Mutating a nanobody against a secreted protein

The target is a secreted protein, or possibly one domain of it: MTLNVGQRVRLAADLRLAGQVTPAGEPPEETGAFAASLALAAGIEGTVERVDEHHRQQSHEVREYLRLKSLLDDFGHQMPSASRKQLEEQVGALEEQWVAYQRRMHRVTVRVRLDNGFVLDDAPEEAFASA

The starting nanobody, numbered sequentially along its chain, is: QVQLVESGGSLVQPGGSLRLSCAASGRISSDYNMGWFRQAPGKEREFVAAINWSDGSTNYADSAKGRFTLSRDNTKNTVYLQMNSLKPDDTAVYYCAAWIIRYIPGSLRLNAYWGQGTQVTVSS

Predicted complex (target, then binder):
Amino acid sequence: MTLNVGQRVRLAADLRLAGQVTPAGEPPEETGAFAASLALAAGIEGTVERVDEHHRQQSHEVREYLRLKSLLDDFGHQMPSASRKQLEEQVGALEEQWVAYQRRMHRVTVRVRLDNGFVLDDAPEEAFASA
Amino acid sequence: QVQLVESGGSLVQPGGSLRLSCAASGRISSDYNMGWFRQAPGKEREFVAAINWSDGSTNYADSAKGRFTLSRDNTKNTVYLQMNSLKPDDTAVYYCAAWIIRYIPGSLRLNAYWGQGTQVTVSS
Repeated sequence: MTLNVGQRVRLAADLRLAGQVTPAGEPPEETGAFAASLALAAGIEGTVERVDEHHRQQSHEVREYLRLKSLLDDFGHQMPSASRKQLEEQVGALEEQWVAYQRRMHRVTVRVRLDNGFVLDDAPEEAFASA
Repeated sequence: QVQLVESGGSLVQPGGSLRLSCAASGRISSDYNMGWFRQAPGKEREFVAAINWSDGSTNYADSAKGRFTLSRDNTKNTVYLQMNSLKPDDTAVYYCAAWIIRYIPGSLRLNAYWGQGTQVTVSS
């Protein structure tokens, strides 16, 4: 499901605070971590406030693929045929890493302002259903 | 950085009332909730009440509903917790907090600033 800013949603499942809480911006010292409880119930409604796209960091191989592919696409027609063939072979040798990157390169997260006043950040779209 | 300073904790009799306050230094993002957790000896720190900074909406734990009222003063970056009909079970250190909730797979993480706490004791 693709979510848009302003869309009404509901939380798809109960969520509970995991583990111990460390105060924001502090290193975990002997007195900085503590057990706490907070829960959000399935079905609580809210409004999508922000949609964020996140990109996986490109490996050297993915960056090199893109560089060589662009060179081939932009200038391949001007190259001697032996040079173009070498470039095509280099691009082909990296294509497997490019395809693997494309399968996982984007994730979308949302910030939702829940009707109880809490803001839930960094959630996948699948954490919600249409209201 | 946000610093939170609580005040108002005291010894009170059962059935009594008490008002806690929490002043924030620095800017609180409108996306944050601000409010109170409490921790009795040997127990987890538990949610009590929250107010959303941007729209003033409030949320209360079941144990607080009908007895506690959270309010704010935006001109002073301050929230107040009015506690009425206090019971011995309300005895705890009360912590002011400002937080946003982050999702982690199947769960939640609390990203929060905390005050140092103020002791409330309800005893005859």

All structures and outcomes described here are computed predictions, and none has been checked by experiment.

What happens when the starting nanobody, the first template, takes S107R and L110V in CDR3? The variant ranks far worse and is dropped. In the template, S107 hydrogen-bonds to the backbone of target R16 and A18, while L110 rests against target V21. The variant cannot be placed reliably on the target. Arginine may be too long for a spot so near the target backbone, but the shorter valine could also be responsible.

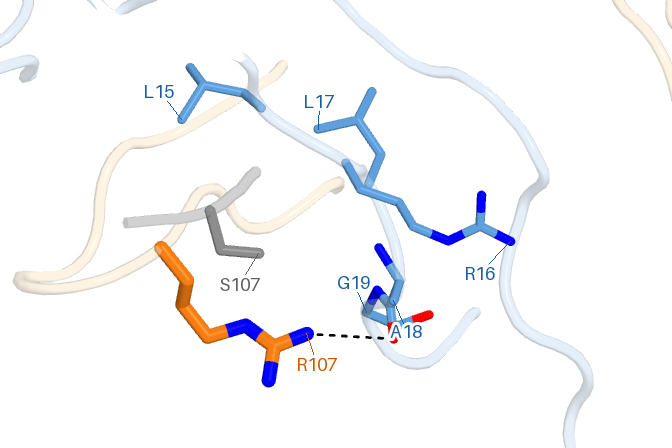
S107R near target R16, L17 and A18, with the old side chain in gray, the new one in orange and target residues in blue. Each close-up shows one of several predicted models, with close polar atoms joined by dashes; the description keeps to bonds found in a majority of the models.

How does Y113I, at the end of CDR3, fare? It ranks about the same, so the template is kept. Y113 lies against target A24, whereas isoleucine finds no lasting partner, and the neighboring binder residue W114 trades target P23 for V21. The tyrosine's contact therefore seems to contribute little.

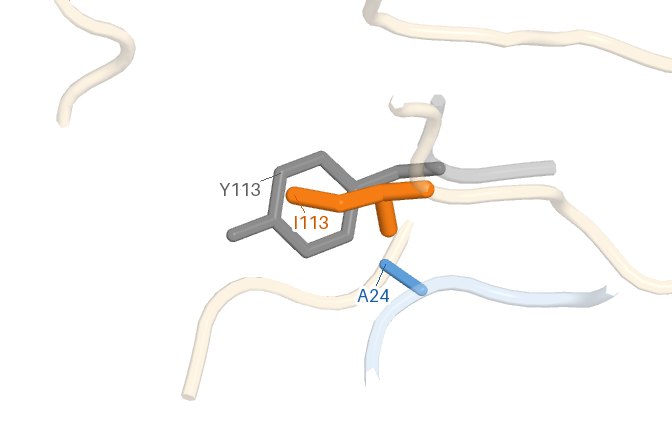
Y113I beside target A24.

What does D55T do in CDR2? Predicted affinity is essentially unchanged, and the mutation is not carried forward. D55 only grazes target R113, and threonine has no steady contact with the target. A negative charge appears to be optional here, despite the nearby arginine.

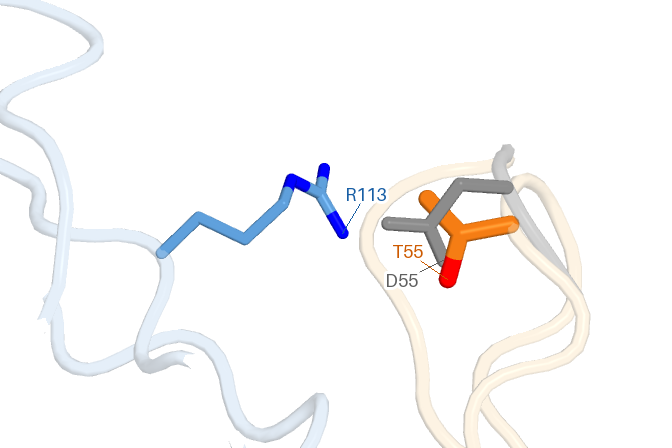
D55T with target R113.

What comes of combining D31R in CDR1 with R102H in CDR3? Predicted affinity falls, and the template stays. D31 forms a salt bridge with target R111, though it also sits near the like-charged target E49, and R102 brushes target L120, D121 and D122. The variant docks differently, with neither new residue engaging the target. Repulsion between the new arginine and target R111 is a plausible cause, although the histidine's effect cannot be separated out.

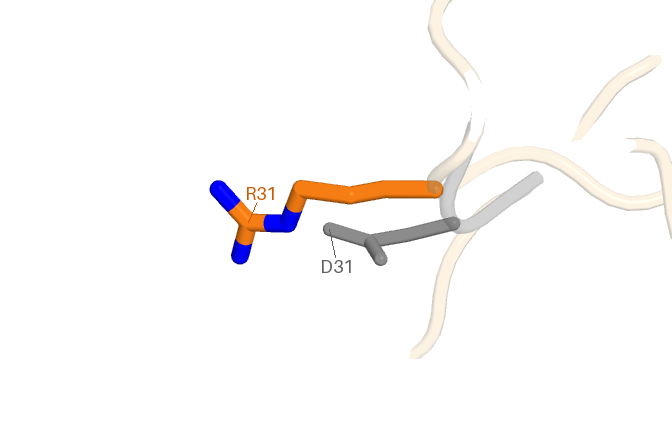
D31R, with the old binder laid onto the new pose and no target residue close enough to draw.

How do T58Q in CDR2 and L108H in CDR3 affect the design? It ranks far worse, and both are discarded. T58 is at the fringe of the interface, by target N116. L108 is much more involved, nestling against target L15, R16 and L40 while its backbone hydrogen-bonds with that of target R16 and A18. No dependable complex emerges for the variant. A polar ring among the target's leucines is the likelier problem, though the pairing leaves that unproven.

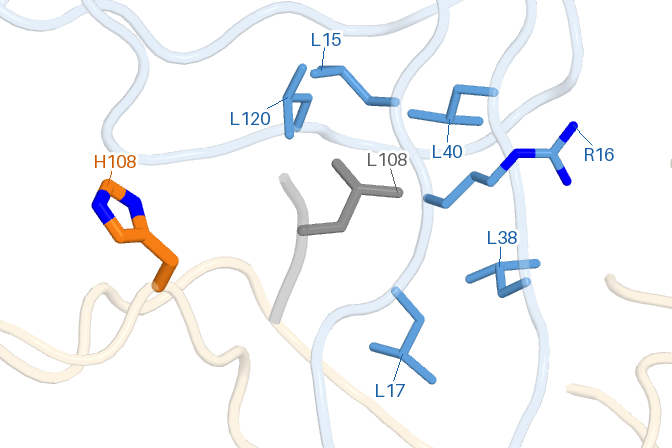
L108H near target L15, R16 and L40, with the variant laid onto the earlier design's pose.

What if two CDR3 side chains are shortened, by I100V and L108V? The variant ranks worse and is set aside. V100 still touches target V119, but V108 meets target L15 and L17, giving up leucine's contacts with target R16 and L40 and its backbone hydrogen bonds. The nanobody shifts, and among other changes its Y103 loses target L15. This suggests that leucine's reach helps seat the loop, although I100V may share the blame.

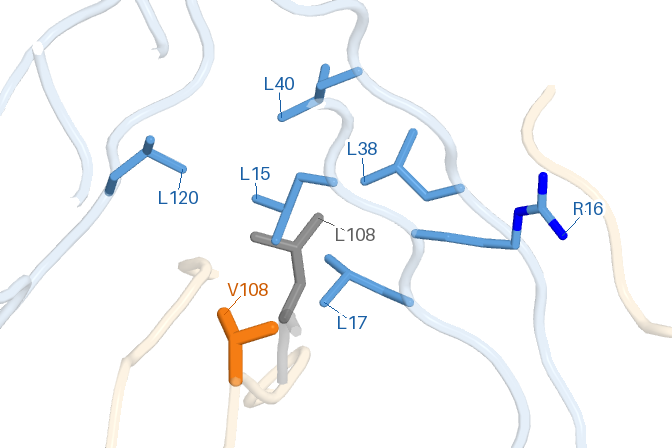
L108V among target L15, R16, L17 and L40.

What is the effect of G106I in CDR3? Predicted affinity falls, so glycine stays. Both residues only skim target L15, but in the variant the adjacent binder residue S107 loses its hydrogen bonds to the backbone of target R16 and A18. A new contact between binder W114 and target V21 does not appear to compensate. Glycine probably permits a loop shape that a branched residue resists.

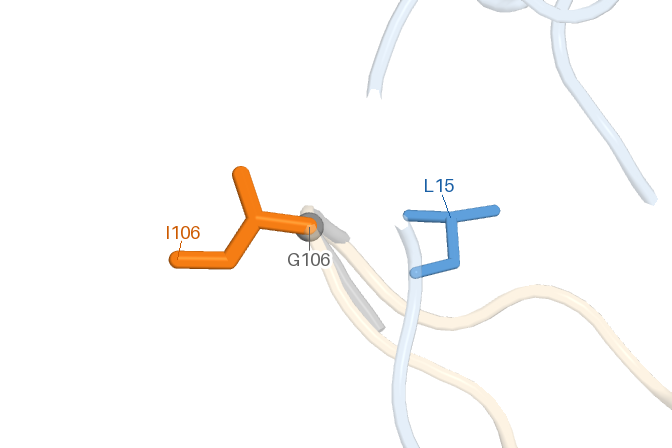
G106I next to target L15.

Where do N52W in CDR2 and I101R in CDR3 leave the design? It ranks worse, and neither is kept. N52 hydrogen-bonds to target R113 and the backbone of target G117. I101 sits on target L38, F118 and L120 and pairs its backbone with target V119 and D121. The variant binds in another arrangement, with W52 against target V119 and R101 just reaching target D121 and D122. A charge likely suits the hydrophobic patch poorly, and the loss of asparagine's bonds may add to the cost.

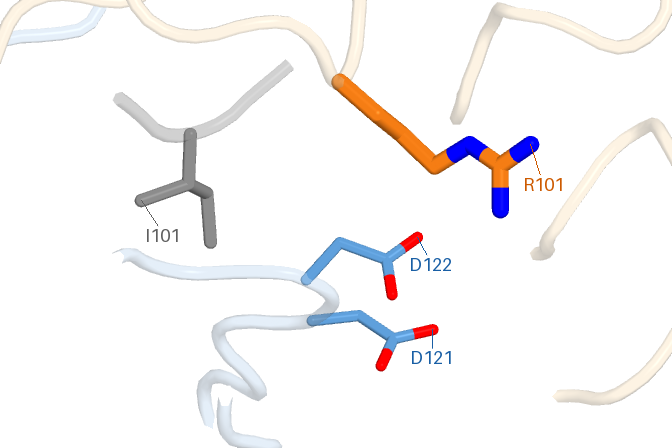
I101R near target D121 and D122, with the old binder laid onto the new pose.

How does D55G in CDR2 compare with the template? It ranks far worse and is rejected. The variant has no trustworthy docking position, which the faint contact between D55 and target R113 does not explain. Since threonine is tolerated here, the missing charge is an unlikely cause. Glycine may instead loosen the loop or change its preferred shape.

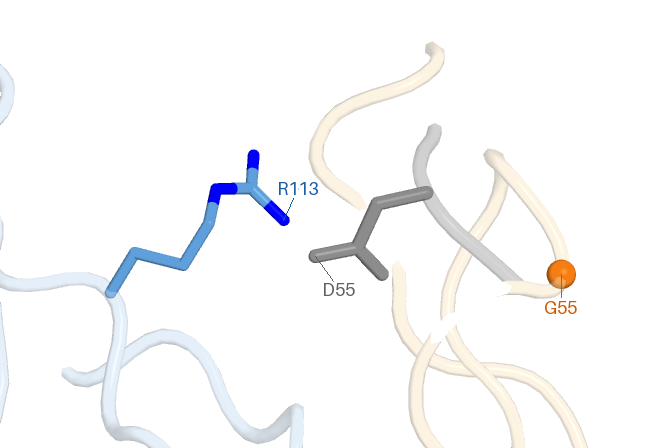
D55G by target R113, with the variant laid onto the earlier design's pose.

What follows from S57L in CDR2 together with A112Y in CDR3? Predicted affinity falls sharply, leaving the template in place. S57 makes only glancing contact with target G117, and A112 bonds backbone to backbone with target A24. The variant's placement is too uncertain to show new contacts. Both mutations add bulk where a small residue approaches the target, so crowding at either site is possible.

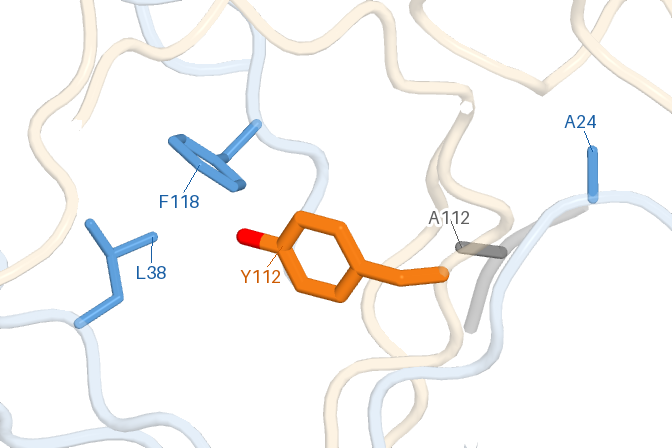
A112Y with target A24, L38 and F118.

What does N33A in CDR1 change? The variant ranks about level with the template, which retains N33. The asparagine hydrogen-bonds to the backbone of target G117 and leans on target F118, and alanine does neither. Binder N59, however, gains a hydrogen bond to the backbone of target N116, which may offset the loss.

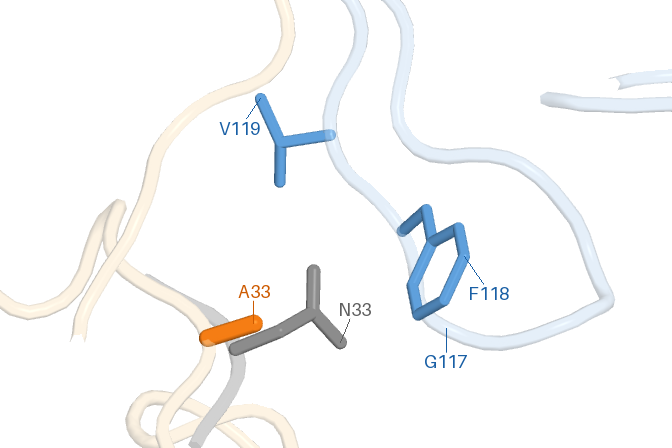
N33A near target G117, F118 and V119.

How does the design respond to S54V in CDR2 and Y103L in CDR3? It ranks far worse, and the pair is dropped. S54 hydrogen-bonds to target R113. Y103 fits against target L15, A123, P124 and A127, with its backbone bonded to that of target D121. No convincing complex is predicted for the variant. Valine lacks serine's hydroxyl and leucine lacks tyrosine's broad ring, and either loss could matter.

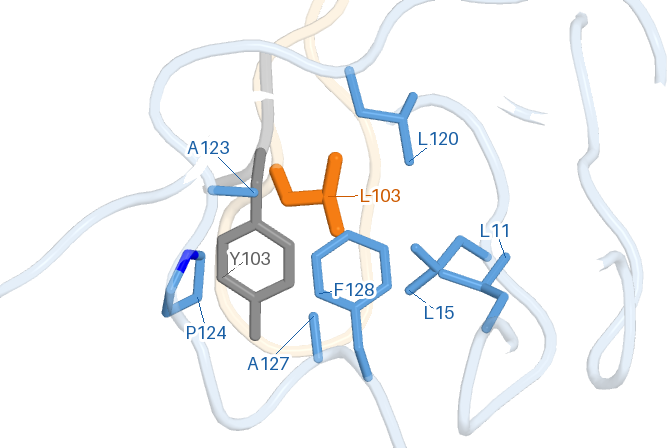
Y103L among target L15, A123, P124 and A127.

What about Y103H by itself? Predicted affinity falls steeply, so tyrosine remains. The nanobody again has no reliable position on the target, and this time the change at 103 is solely responsible. Histidine is aromatic but smaller and more polar than tyrosine, so it probably fills the nonpolar site around target L15, A123, P124 and A127 poorly.

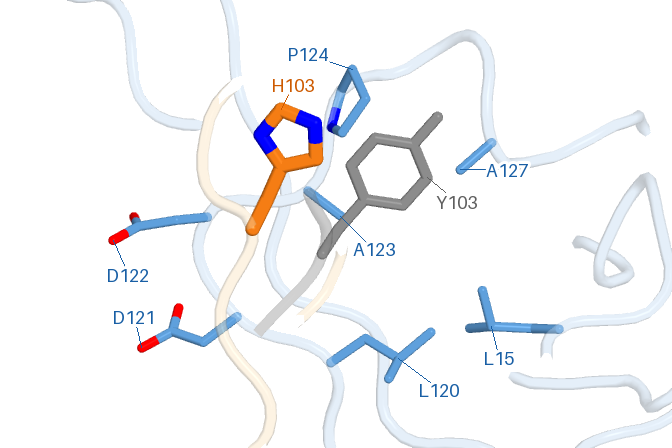
Y103H with target L15, D121, A123, P124 and A127.

What results from D31T in CDR1 and I101L in CDR3? The variant ranks better and becomes the template. T31 still touches target R111, losing the salt bridge but also the like-charge encounter with target E49. L101 keeps isoleucine's backbone bonds and its contacts with target L38, F118 and L120, and it also reaches target L40. Fuller hydrophobic packing, reduced repulsion or both could explain the gain.

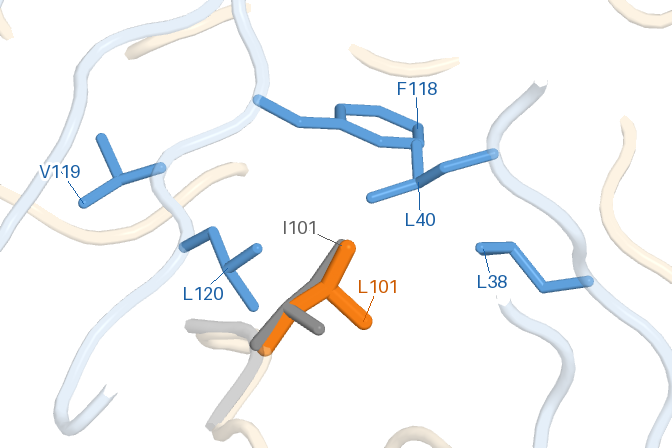
I101L among target L38, L40, F118 and L120.

With D31T and I101L in place, what does Y32D in CDR1 do? Predicted affinity rises, and the mutation is kept. Y32 has no lasting target contact, whereas D32 forms a salt bridge with target R111 and touches target V119, albeit near the like-charged target D121. Binder Y103 gains target L120, while binder T31, I100 and L101 lose their packing against target R111, V119 and F118, respectively. The new salt bridge probably outweighs these costs.

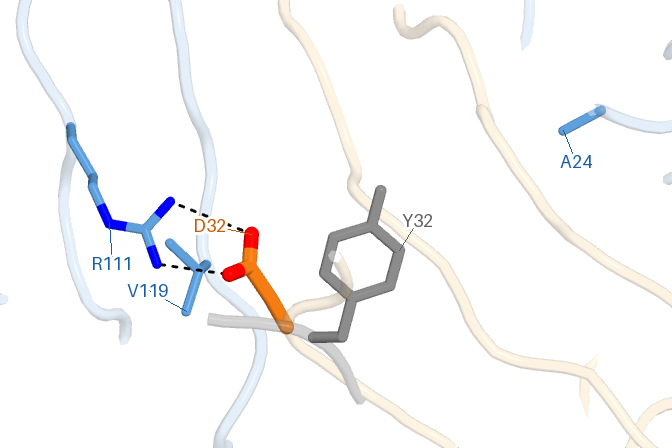
Y32D with target R111 and V119.

The best design overall carries D31T, Y32D and I101L, ranks far better than the start and has a confidently predicted interface. Its sequence is: QVQLVESGGSLVQPGGSLRLSCAASGRISSTDNMGWFRQAPGKEREFVAAINWSDGSTNYADSAKGRFTLSRDNTKNTVYLQMNSLKPDDTAVYYCAAWILRYIPGSLRLNAYWGQGTQVTVSS

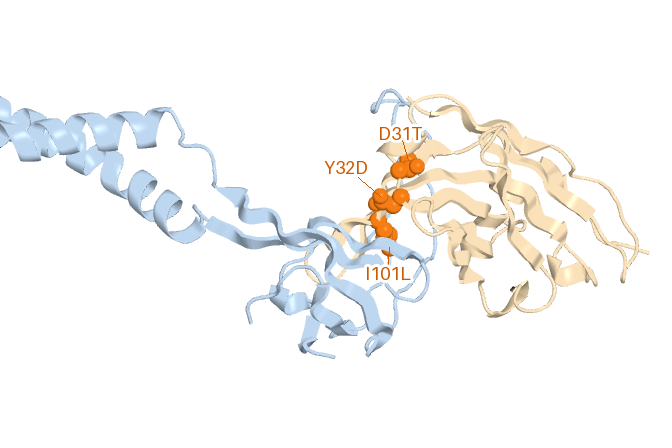
The whole final complex, with the target in pale blue, the binder in pale orange and side chains that differ from the start as orange spheres.

What, then, does this target want from a binder? The predictions favor a CDR3 that pairs its backbone with target R16, A18 and D121 while covering the nearby hydrophobic surface. The clearest preference is for tyrosine at binder position 103. Leucines at 101 and 108, both reaching target L40, are also favored, though that evidence comes from paired mutations. In CDR1, the favored combination is threonine at 31 with aspartate at 32 facing target R111. Binder R45, F47, W99 and W114 extend the modelled interface over target F34, L38 and F118, but no variant tests them.

The predictions argue for keeping G106 and the hydrogen-bonding S107, and against glycine at 55 or histidine at 103. Less certainly, they discourage arginine at 31, 101 or 107, a shorter or polar residue at 108, and added bulk at 57 or 112. N33A, D55T and Y113I each make little difference to the starting nanobody, suggesting some freedom at those positions.